The target was Peptidase M20 domain-containing protein 2, from Araneoidea.

Target sequence: MEDAGAAVQRSPGPRSAHMRPQEKRISSSETLLHANGFQSRILHKKGVGPTVAVLLEYDALPEIGHACGHNLIAEAGLGAALAIKAAMEEDTDLHGKLVVLGTPAEEGGGGKIRLLELGAFDGIDVAMMAHPSPHSNIFPVTLCNVKYKIEFRGKEAHAGACPWEGRNALDAAVTCYQSIAQLRQHIKPSWRIQAIITKGGTVTNVIPSHTTMQVSLRTPTRGERSQLQTRVEACLTSAASATGCEVQFQYDEANSYENLVTNKTLGNLFKKYAHRLGQDPDLEEYKNFAFGSTDMGNVSHVLPSIHPVYAIPSEAVNHSTGFTDASGSAQAQGPTLLVSKALAMTALEVYRSAQVLQDVKRDFEHDMKDNL

Starting minibinder sequence: STKAMVAAVLLRAGELADEGKDDDGYDYIDNSDLSESIKEDLSFILPVYIQTGSRFSFMNLLDLLLTFVHD

Here is the predicted structure of the unmutated complex.
């Protein structure tokens, strides 16, 4: 079966007791050790210039293989890196550094968030990767998210003997659930709230004193997420108050995915080159479809990034056995090579032109203000 | 030629990986007469094969690398 490249997977786990050698950074020529795996890199440095990172993902999903197309993400990125390196070796005017970051996959994502915390992106001016899908979208729409874990605490009582002495924590959870349901009419159609009750009680002759819920929020921008969080937290506290219960809730902002912010200059360069190489234009009907969530979004909030989504022949959606078959097919290879070349040509523009780099950075600064 | 050596080295490393001898595959690359730059490239391609099992991806990357190798 797959062996996650034992040569690249020898870092300590993410536990608090492992060392975090922050002084080991991506710089001129050093291999970095990171939690959850080695970073593999093709390091090329010629003169003084920008640093471009190409990101690889290559861990398969455990039970169904490459349902997200991680094999093609790795191929596309490495193909781009090989082409960039070759061009930099031949053209004496191309100055800068090329870094390849192998991002460790935790099941369900999050590896790039870890690498950000470890400083792996420090000193990188531009980051890029490409992701296969049934439909192309160079400027994919993703949603940032946050997940709440919620506990309601009331007071236990025998339901038949003296129920009036209890404070029913299930009533709190249901009241909260209904408040959230009503809230949905009053939020933007691009926002999402999903709620589940994970513990509602144990037996019907006892007023439950402890219930739990999980609530996931998704919005197009971080500022909208903050607005929605305010409204949802009001639902939590009012449900507790109305039922005489207490509420505790928490969310893990550090491990929440951010929305992807595609750099306009980089994205338009990629589009130009992909079209020149023969990629069909993105279909208007899929332009606004949410691609899902990716921790490349978190990278895109820290430095200028692109994450073009490119079509491979498939009738199946991502995360399915059918898409696993499509990702492993010969028919996926042409589109993947095309995208490798377009990524490489985009990176070469960054090395070649100080004006392009300036435009990239200007777009990034503008985008970060708008994302608030 | 250099192209022929690059292909032979990588394909042999891939065969060793197919047998579960990943470390031997990396050693075979490292001990070859190829330049250090090409050895580095091959050392990135091999783990894509090992981790993904995709022979199509492996061969596509080899073919791409060969377009940049000068005989």
């Amino acid at each position: 079966m797959e062996d996650a490249g034992a040569a690249v997977q020898r870092s300590p786990g993410p536990r608090s007791a492992h060392m975090r050698p922050q002084e080991k950074r991506i710089s001129s020529s050093e291999t970095l050790l990171h939690a959850n795996g080695f970073q593999s890199r093709i390091l090329h440095k010629k003169g003084v210039g920008p640093t471009v990172a190409v990101l690889l993902e290559y861990d398969a999903l455990p039970e169904i293989g490459h349902a997200c197309g991680h094999n093609l993400i790795a191929e596309a990125g490495l193909g781009a890196a090989l082409a960039i390196k070759a061009a930099m070796e031949e053209d004496t005017d191309l100055h800068g550094k090329l870094v390849v970051l192998g991002t460790p996959a935790e099941e369900g994502g999050g590896g790039k968030i870890r690498l950000l915390e470890l400083g792996a992106f420090d000193g990188i001016d531009v980051a890029m990767m490409a992701h296969p899908s049934p439909h192309s979208n160079i400027f994919p729409v993703t949603l940032c998210n946050v997940k709440y874990k919620i506990e309601f605490r009331g007071k236990e009582a025998h339901a038949g003997a003296c129920p009036w002495e209890g404070r029913n924590a299930l009533d709190a959870a249901v009241t909260c659930y209904q408040s959230i349901a009503q809230l949905r009419q009053h939020i933007k159609p691009s926002w999402r709230i999903q709620a589940i009750i994970t513990k509602g009680g144990t037996v019907t002759n006892v007023i439950p004193s402890h219930t739990t819920m999980q609530v996931s929020l998704r919005t197009p921008t971080r500022g909208e997420r903050s607005q929605l969080q305010t409204r949802v937290e009001a639902c939590l506290t009012s449900a507790a108050s109305a039922t005489g219960c207490e509420v505790q809730f928490q969310y893990d902002e550090a491990n929440s995915y951010e929305n992807l912010v595609t750099n306009k200059t980089l994205g338009n360069l990629f589009k130009k080159y992909a079209h020149r190489l023969g990629q069909d234009p993105d279909l208007e009907e899929y332009k606004n479809f949410a691609f899902g969530s990716t921790d490349m979004g978190n990278v895109s909030h820290v430095l200028p990034s692109i994450h073009p989504v490119y079509a491979i022949p498939s009738e199946a959606v991502n995360h399915s056995t059918g898409f696993t078959d499509a990702s492993g097919s010969a028919q996926a290879q042409g589109p993947t090579l095309l995208v490798s070349k377009a990524l490489a040509m985009t990176a070469l523009e960054v090395y070649r032109s100080a004006q392009v780099l300036q435009d990239v950075k200007r777009d990034f600064e503008h985008d970060m203000k708008d994302n608030l | 030629s250099t192209k022929a050596m690059v292909a032979a080295v990588l394909l042999r490393a891939g065969e060793l990986a197919d047998e579960g001898k990943d470390d031997d595959g990396y050693d075979y690359i490292d001990n070859s007469d190829l330049s250090e730059s090409i050895k580095e490239d091959l050392s990135f391609i091999l783990p894509v094969y090992i981790q993904t099992g995709s022979r199509f991806s492996f061969m596509n990357l080899l073919d791409l690398l060969l377009t940049f190798v000068h005989d």

All structures and effects on binding described here were computed, not measured.

The first candidate, N60F in the binder's helix 4, ranked far lower than the starting design. N60 had hydrogen-bonded to target E75 and Q333 and rested against both, whereas the edited binder could not be placed with confidence. A bulky ring with no polar groups probably suited this polar spot poorly. The starting design remained the parent, the design on which the next edit was made.

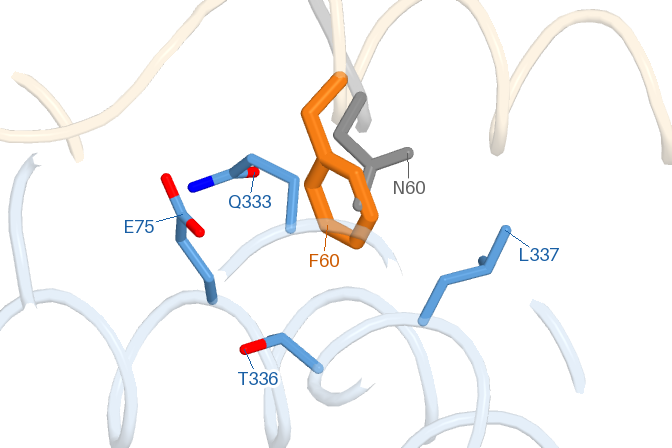
Binder edit N60F, with the old side chain in gray, the new one in orange, and target E75, Q333, T336 and L337 in blue. These views use one predicted model apiece and draw its polar contacts as dashes; some don't hold up in repeat predictions, and the text doesn't count them.

I50F, in the binder's helix 3, was strongly disfavored by the calculation. I50 had only grazed target D3, yet phenylalanine left the binder without a reliable placement. So slight a contact did not explain so large an effect.

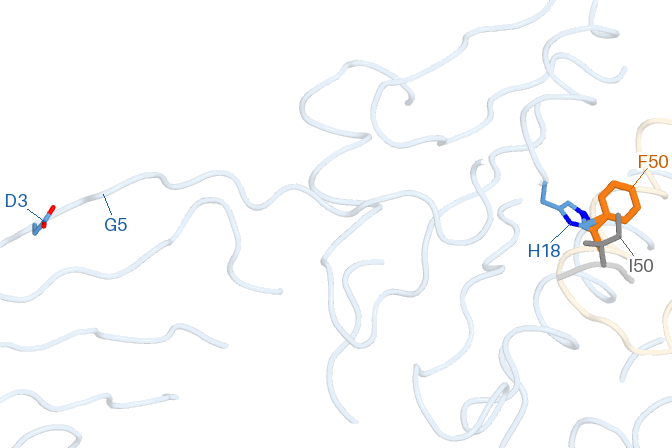
Binder edit I50F, with target D3, G5 and H18.

The binder edit Q51L was predicted to be highly deleterious. Both glutamine and leucine lay against target Y58, although the binder shifted after the edit. Keeping that contact was not enough; the polar amide may have suited the surroundings better than a branched hydrocarbon did.

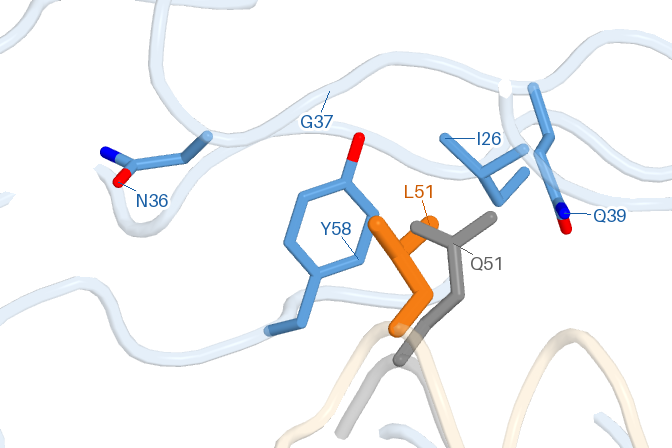
Binder edit Q51L, with the old binder laid onto the new pose, and target I26, N36, G37, Q39 and Y58.

L64Q, in the binder's helix 4, was far inferior to the parent by the score. Leucine had lain against target G79 and L337, and glutamine kept only L337. The binder moved, bringing its S57 against target Q333, but its S37 lost a backbone hydrogen bond to target K85 and a hydrogen bond to E89, and its E40 lost a salt bridge to K85. Glycine leaves room on a helix surface for a neighboring side chain, and nonpolar leucine probably filled the space over G79 better than an amide could.

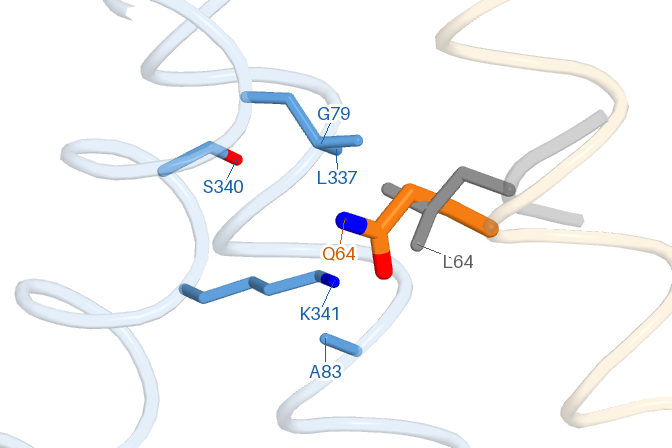
Binder edit L64Q, with target G79, A83, L337, S340 and K341.

The next candidate, I50R, ranked far below the parent. The faint contact between binder I50 and target D3 gave way to a complex too uncertain to interpret. With both an aromatic and a charged replacement disfavored, isoleucine may have been supporting the binder's own fold, though the contacts could not establish that.

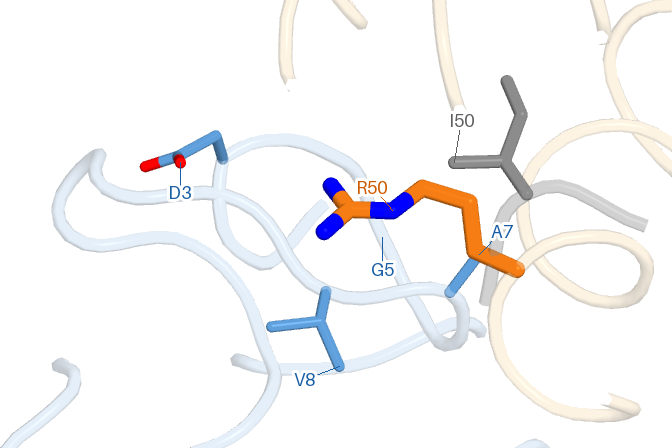
Binder edit I50R, with target D3, G5, A7 and V8.

The calculation strongly disfavored F68T, in the binder's helix 4. F68 had covered target L82, A83 and A86, a nonpolar patch along a helix, and with threonine no dependable arrangement emerged. The small, partly polar side chain was probably unable to cover the same surface.

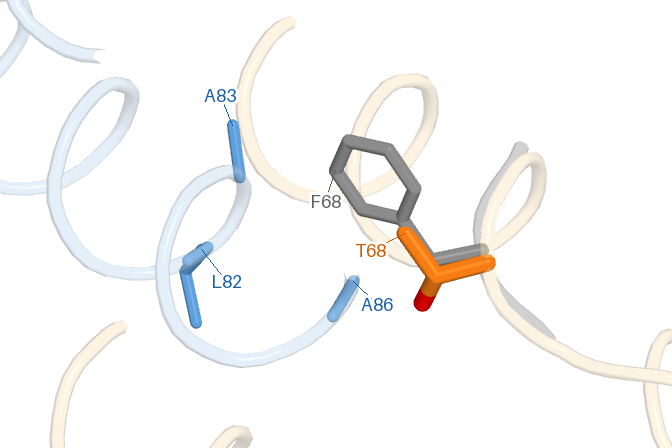
Binder edit F68T, with target L82, A83 and A86.

F68W, at the same binder position, was predicted to be severely deleterious. Tryptophan kept the aromatic character, but the model no longer seated the binder convincingly. Together with threonine, this suggested that the patch at target L82, A83 and A86 called for a particular size and shape, which the larger indole did not match.

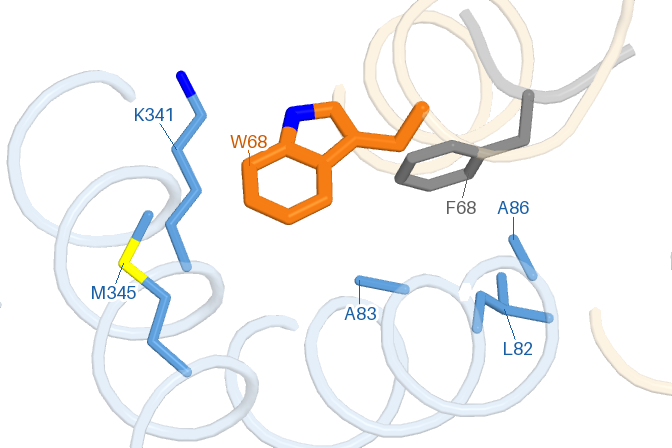
Binder edit F68W, with target L82, A83, A86, K341 and M345.

F44N, in the binder's helix 3, was predicted to be roughly neutral. F44 had pressed against target R41, L78 and V100; asparagine kept L78 and hydrogen-bonded to R41. As the binder shifted, its N60 lost the hydrogen bond to target E75 and took over the contact with target L337 from binder L64. The new polar bond may have offset the lost packing. The edit was not carried forward.

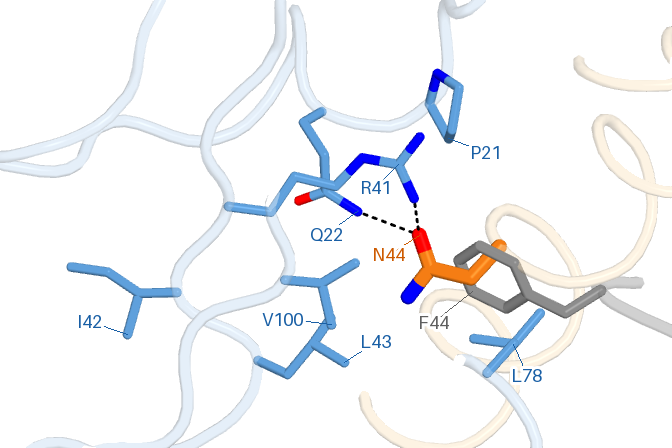
Binder edit F44N, with target residues including R41, L43, L78 and V100.

The candidate carrying L64A ranked far lower than the parent. Binder L64 had reached target G79 and L337, but with alanine the binder's position became uncertain. Since a short nonpolar side chain and a longer polar one had both fared badly, the site appeared to need leucine's reach as well as its hydrophobicity.

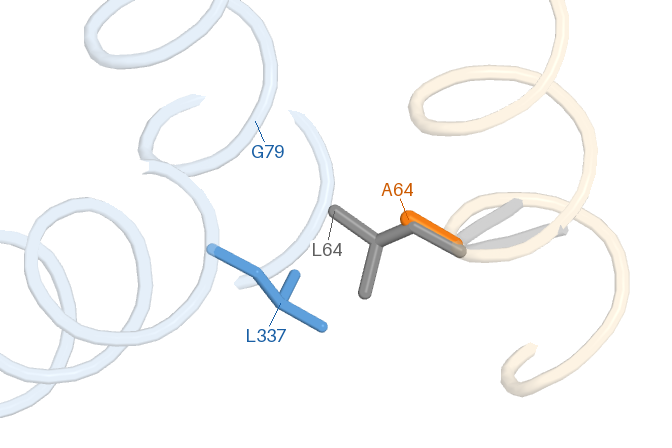
Binder edit L64A, with the variant laid onto the earlier design's pose, and target G79 and L337.

F44M was superior to the parent by the score. Binder M44 retained the contacts with target R41 and L78 and, in a shifted pose, touched L43 in place of V100. Methionine is nonpolar but flexible, so it may have followed this surface better than a rigid ring while covering more of it than asparagine. This candidate became the parent.

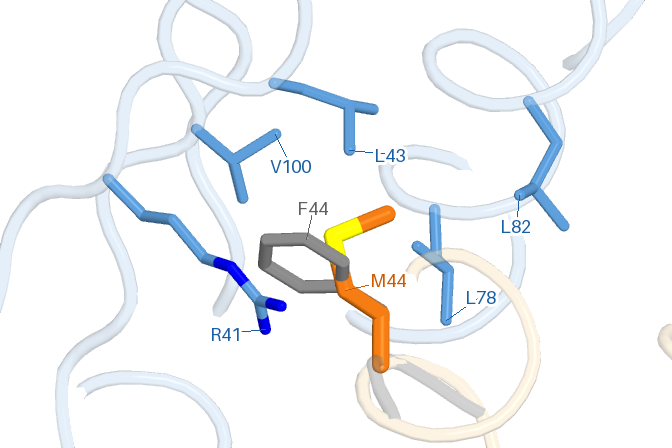
Binder edit F44M, with the old binder laid onto the new pose, and target R41, L43, L78, L82 and V100.

S43Q, made on the new parent, left the ranking about the same. Binder S43 had brushed target Q22 and R41, and glutamine brushed only R41. The pose changed, and binder N60 lost a hydrogen bond to the backbone of target Q333. Position 43 seemed too peripheral for either side chain to contribute much, and serine stayed.

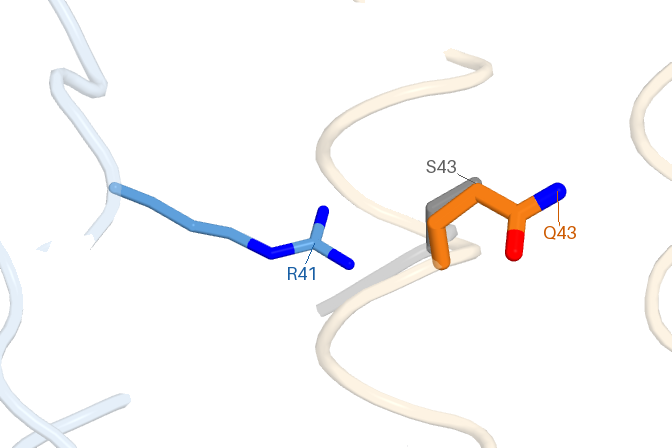
Binder edit S43Q, with target R41.

R55Y, in the binder's helix 4, was about level with the parent by the score. R55 had formed a backbone hydrogen bond with target D3, whereas tyrosine found no lasting partner, and binder V48 lost its contact with target L78. Neither interaction appeared essential here. The parent was unchanged.

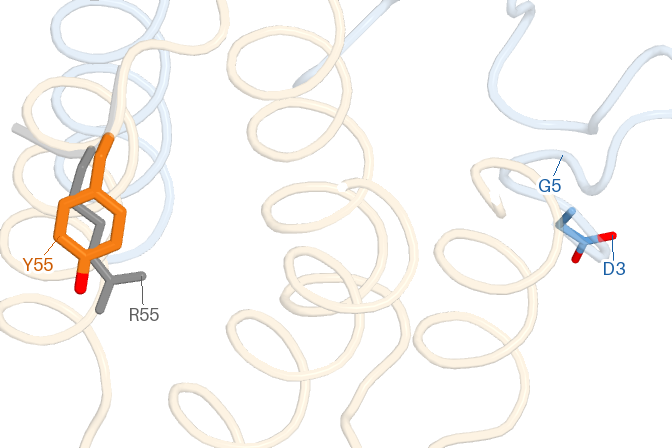
Binder edit R55Y, with target D3 and G5.

S37P, in the binder's helix 3, ranked lower than the parent. Proline preserved the backbone hydrogen bond to target K85 but, having no hydroxyl, gave up serine's other bonds to K85 and E89. In the shifted complex, binder I45, V48 and S54 gained contacts with target L78, A74 and N71, respectively, while binder N60 lost its bond to the backbone of target Q333. The added packing apparently did not repay the lost hydrogen bonds, and the edit was dropped.

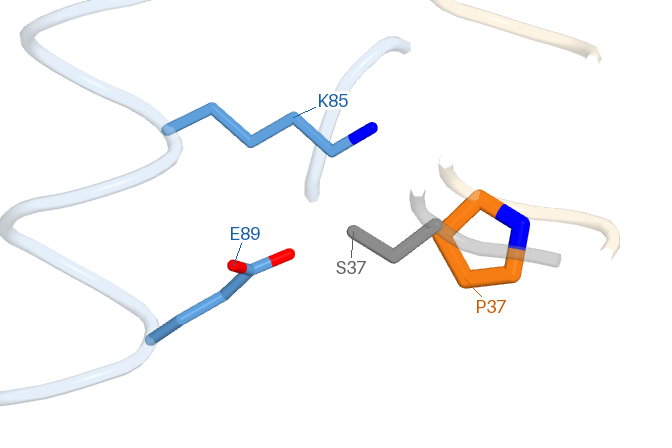
Binder edit S37P, with target K85 and E89.

The calculation treated F56L, in the binder's helix 4, as essentially neutral. The ring had spanned target S329, A330 and Q333, while leucine reached only Q333. The binder moved, so that its I45 met target L78, its N60 lost hydrogen bonds to target E75 and the Q333 backbone, and its L64 left target L337. The contacts did not make clear why these losses cost so little. The parent kept F56.

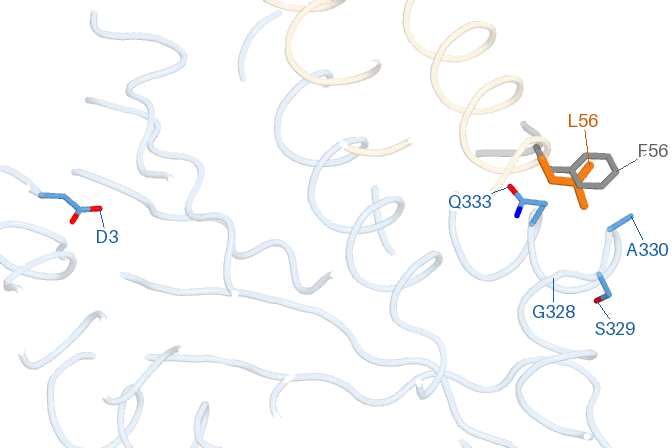
Binder edit F56L, with target D3, G328, S329, A330 and Q333.

P47F, in the binder's helix 3, was predicted to be beneficial. Proline had made no persistent contact, whereas phenylalanine settled against target Q39 and Y58. With the accompanying shift, binder N60 lost its hydrogen bonds to target E75 and the Q333 backbone, and replaced binder L64 against target L337. The ring probably helped by covering more target surface, and removing a proline may also have steadied the helix. The edit was kept.

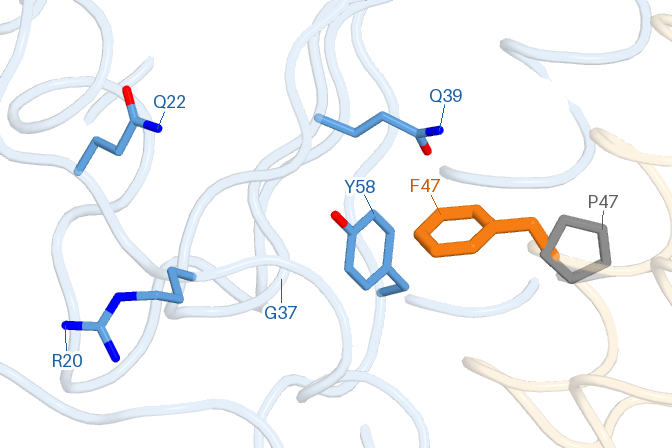
Binder edit P47F, with target R20, Q22, G37, Q39 and Y58.

The best design overall carried F44M and P47F. It ranked far higher than the start, and its interface was predicted with confidence.

Final sequence: STKAMVAAVLLRAGELADEGKDDDGYDYIDNSDLSESIKEDLSMILFVYIQTGSRFSFMNLLDLLLTFVHD

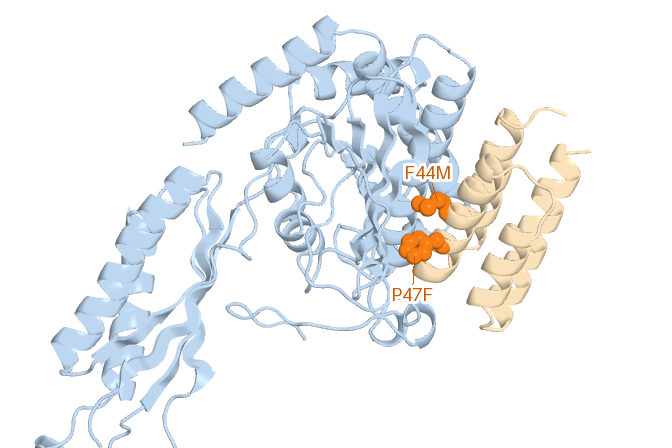
The whole final complex, with the target in pale blue, the binder in pale orange and the side chains that differ from the start as orange spheres.

Against this target, the predictions favored a binder whose helices 3 and 4 laid well-fitted nonpolar side chains along the target helix running through L78, G79, L82, A83 and A86. Binder L64 and F68 tolerated none of the replacements tried, while I45, V48 and L61 shared that surface but went untested. Flexible methionine was preferred at binder position 44, lying against target R41, L78 and V100 in the final model, and phenylalanine was preferred at 47, beside target Q39 and Y58.

Around this core, the calculation favored keeping polar binder residues: S37 for target K85 and E89, Q51 against Y58, and N60 for Q333. Binder E40 and D41 formed salt bridges with target K85, though neither was edited. Binder positions 43, 55 and 56 each accepted a substitution without gain. The binder changes that the predictions advised against were proline at 37, phenylalanine or arginine at 50, leucine at 51, a bulky ring at 60, a small or polar side chain at 64, and a markedly smaller or larger one at 68.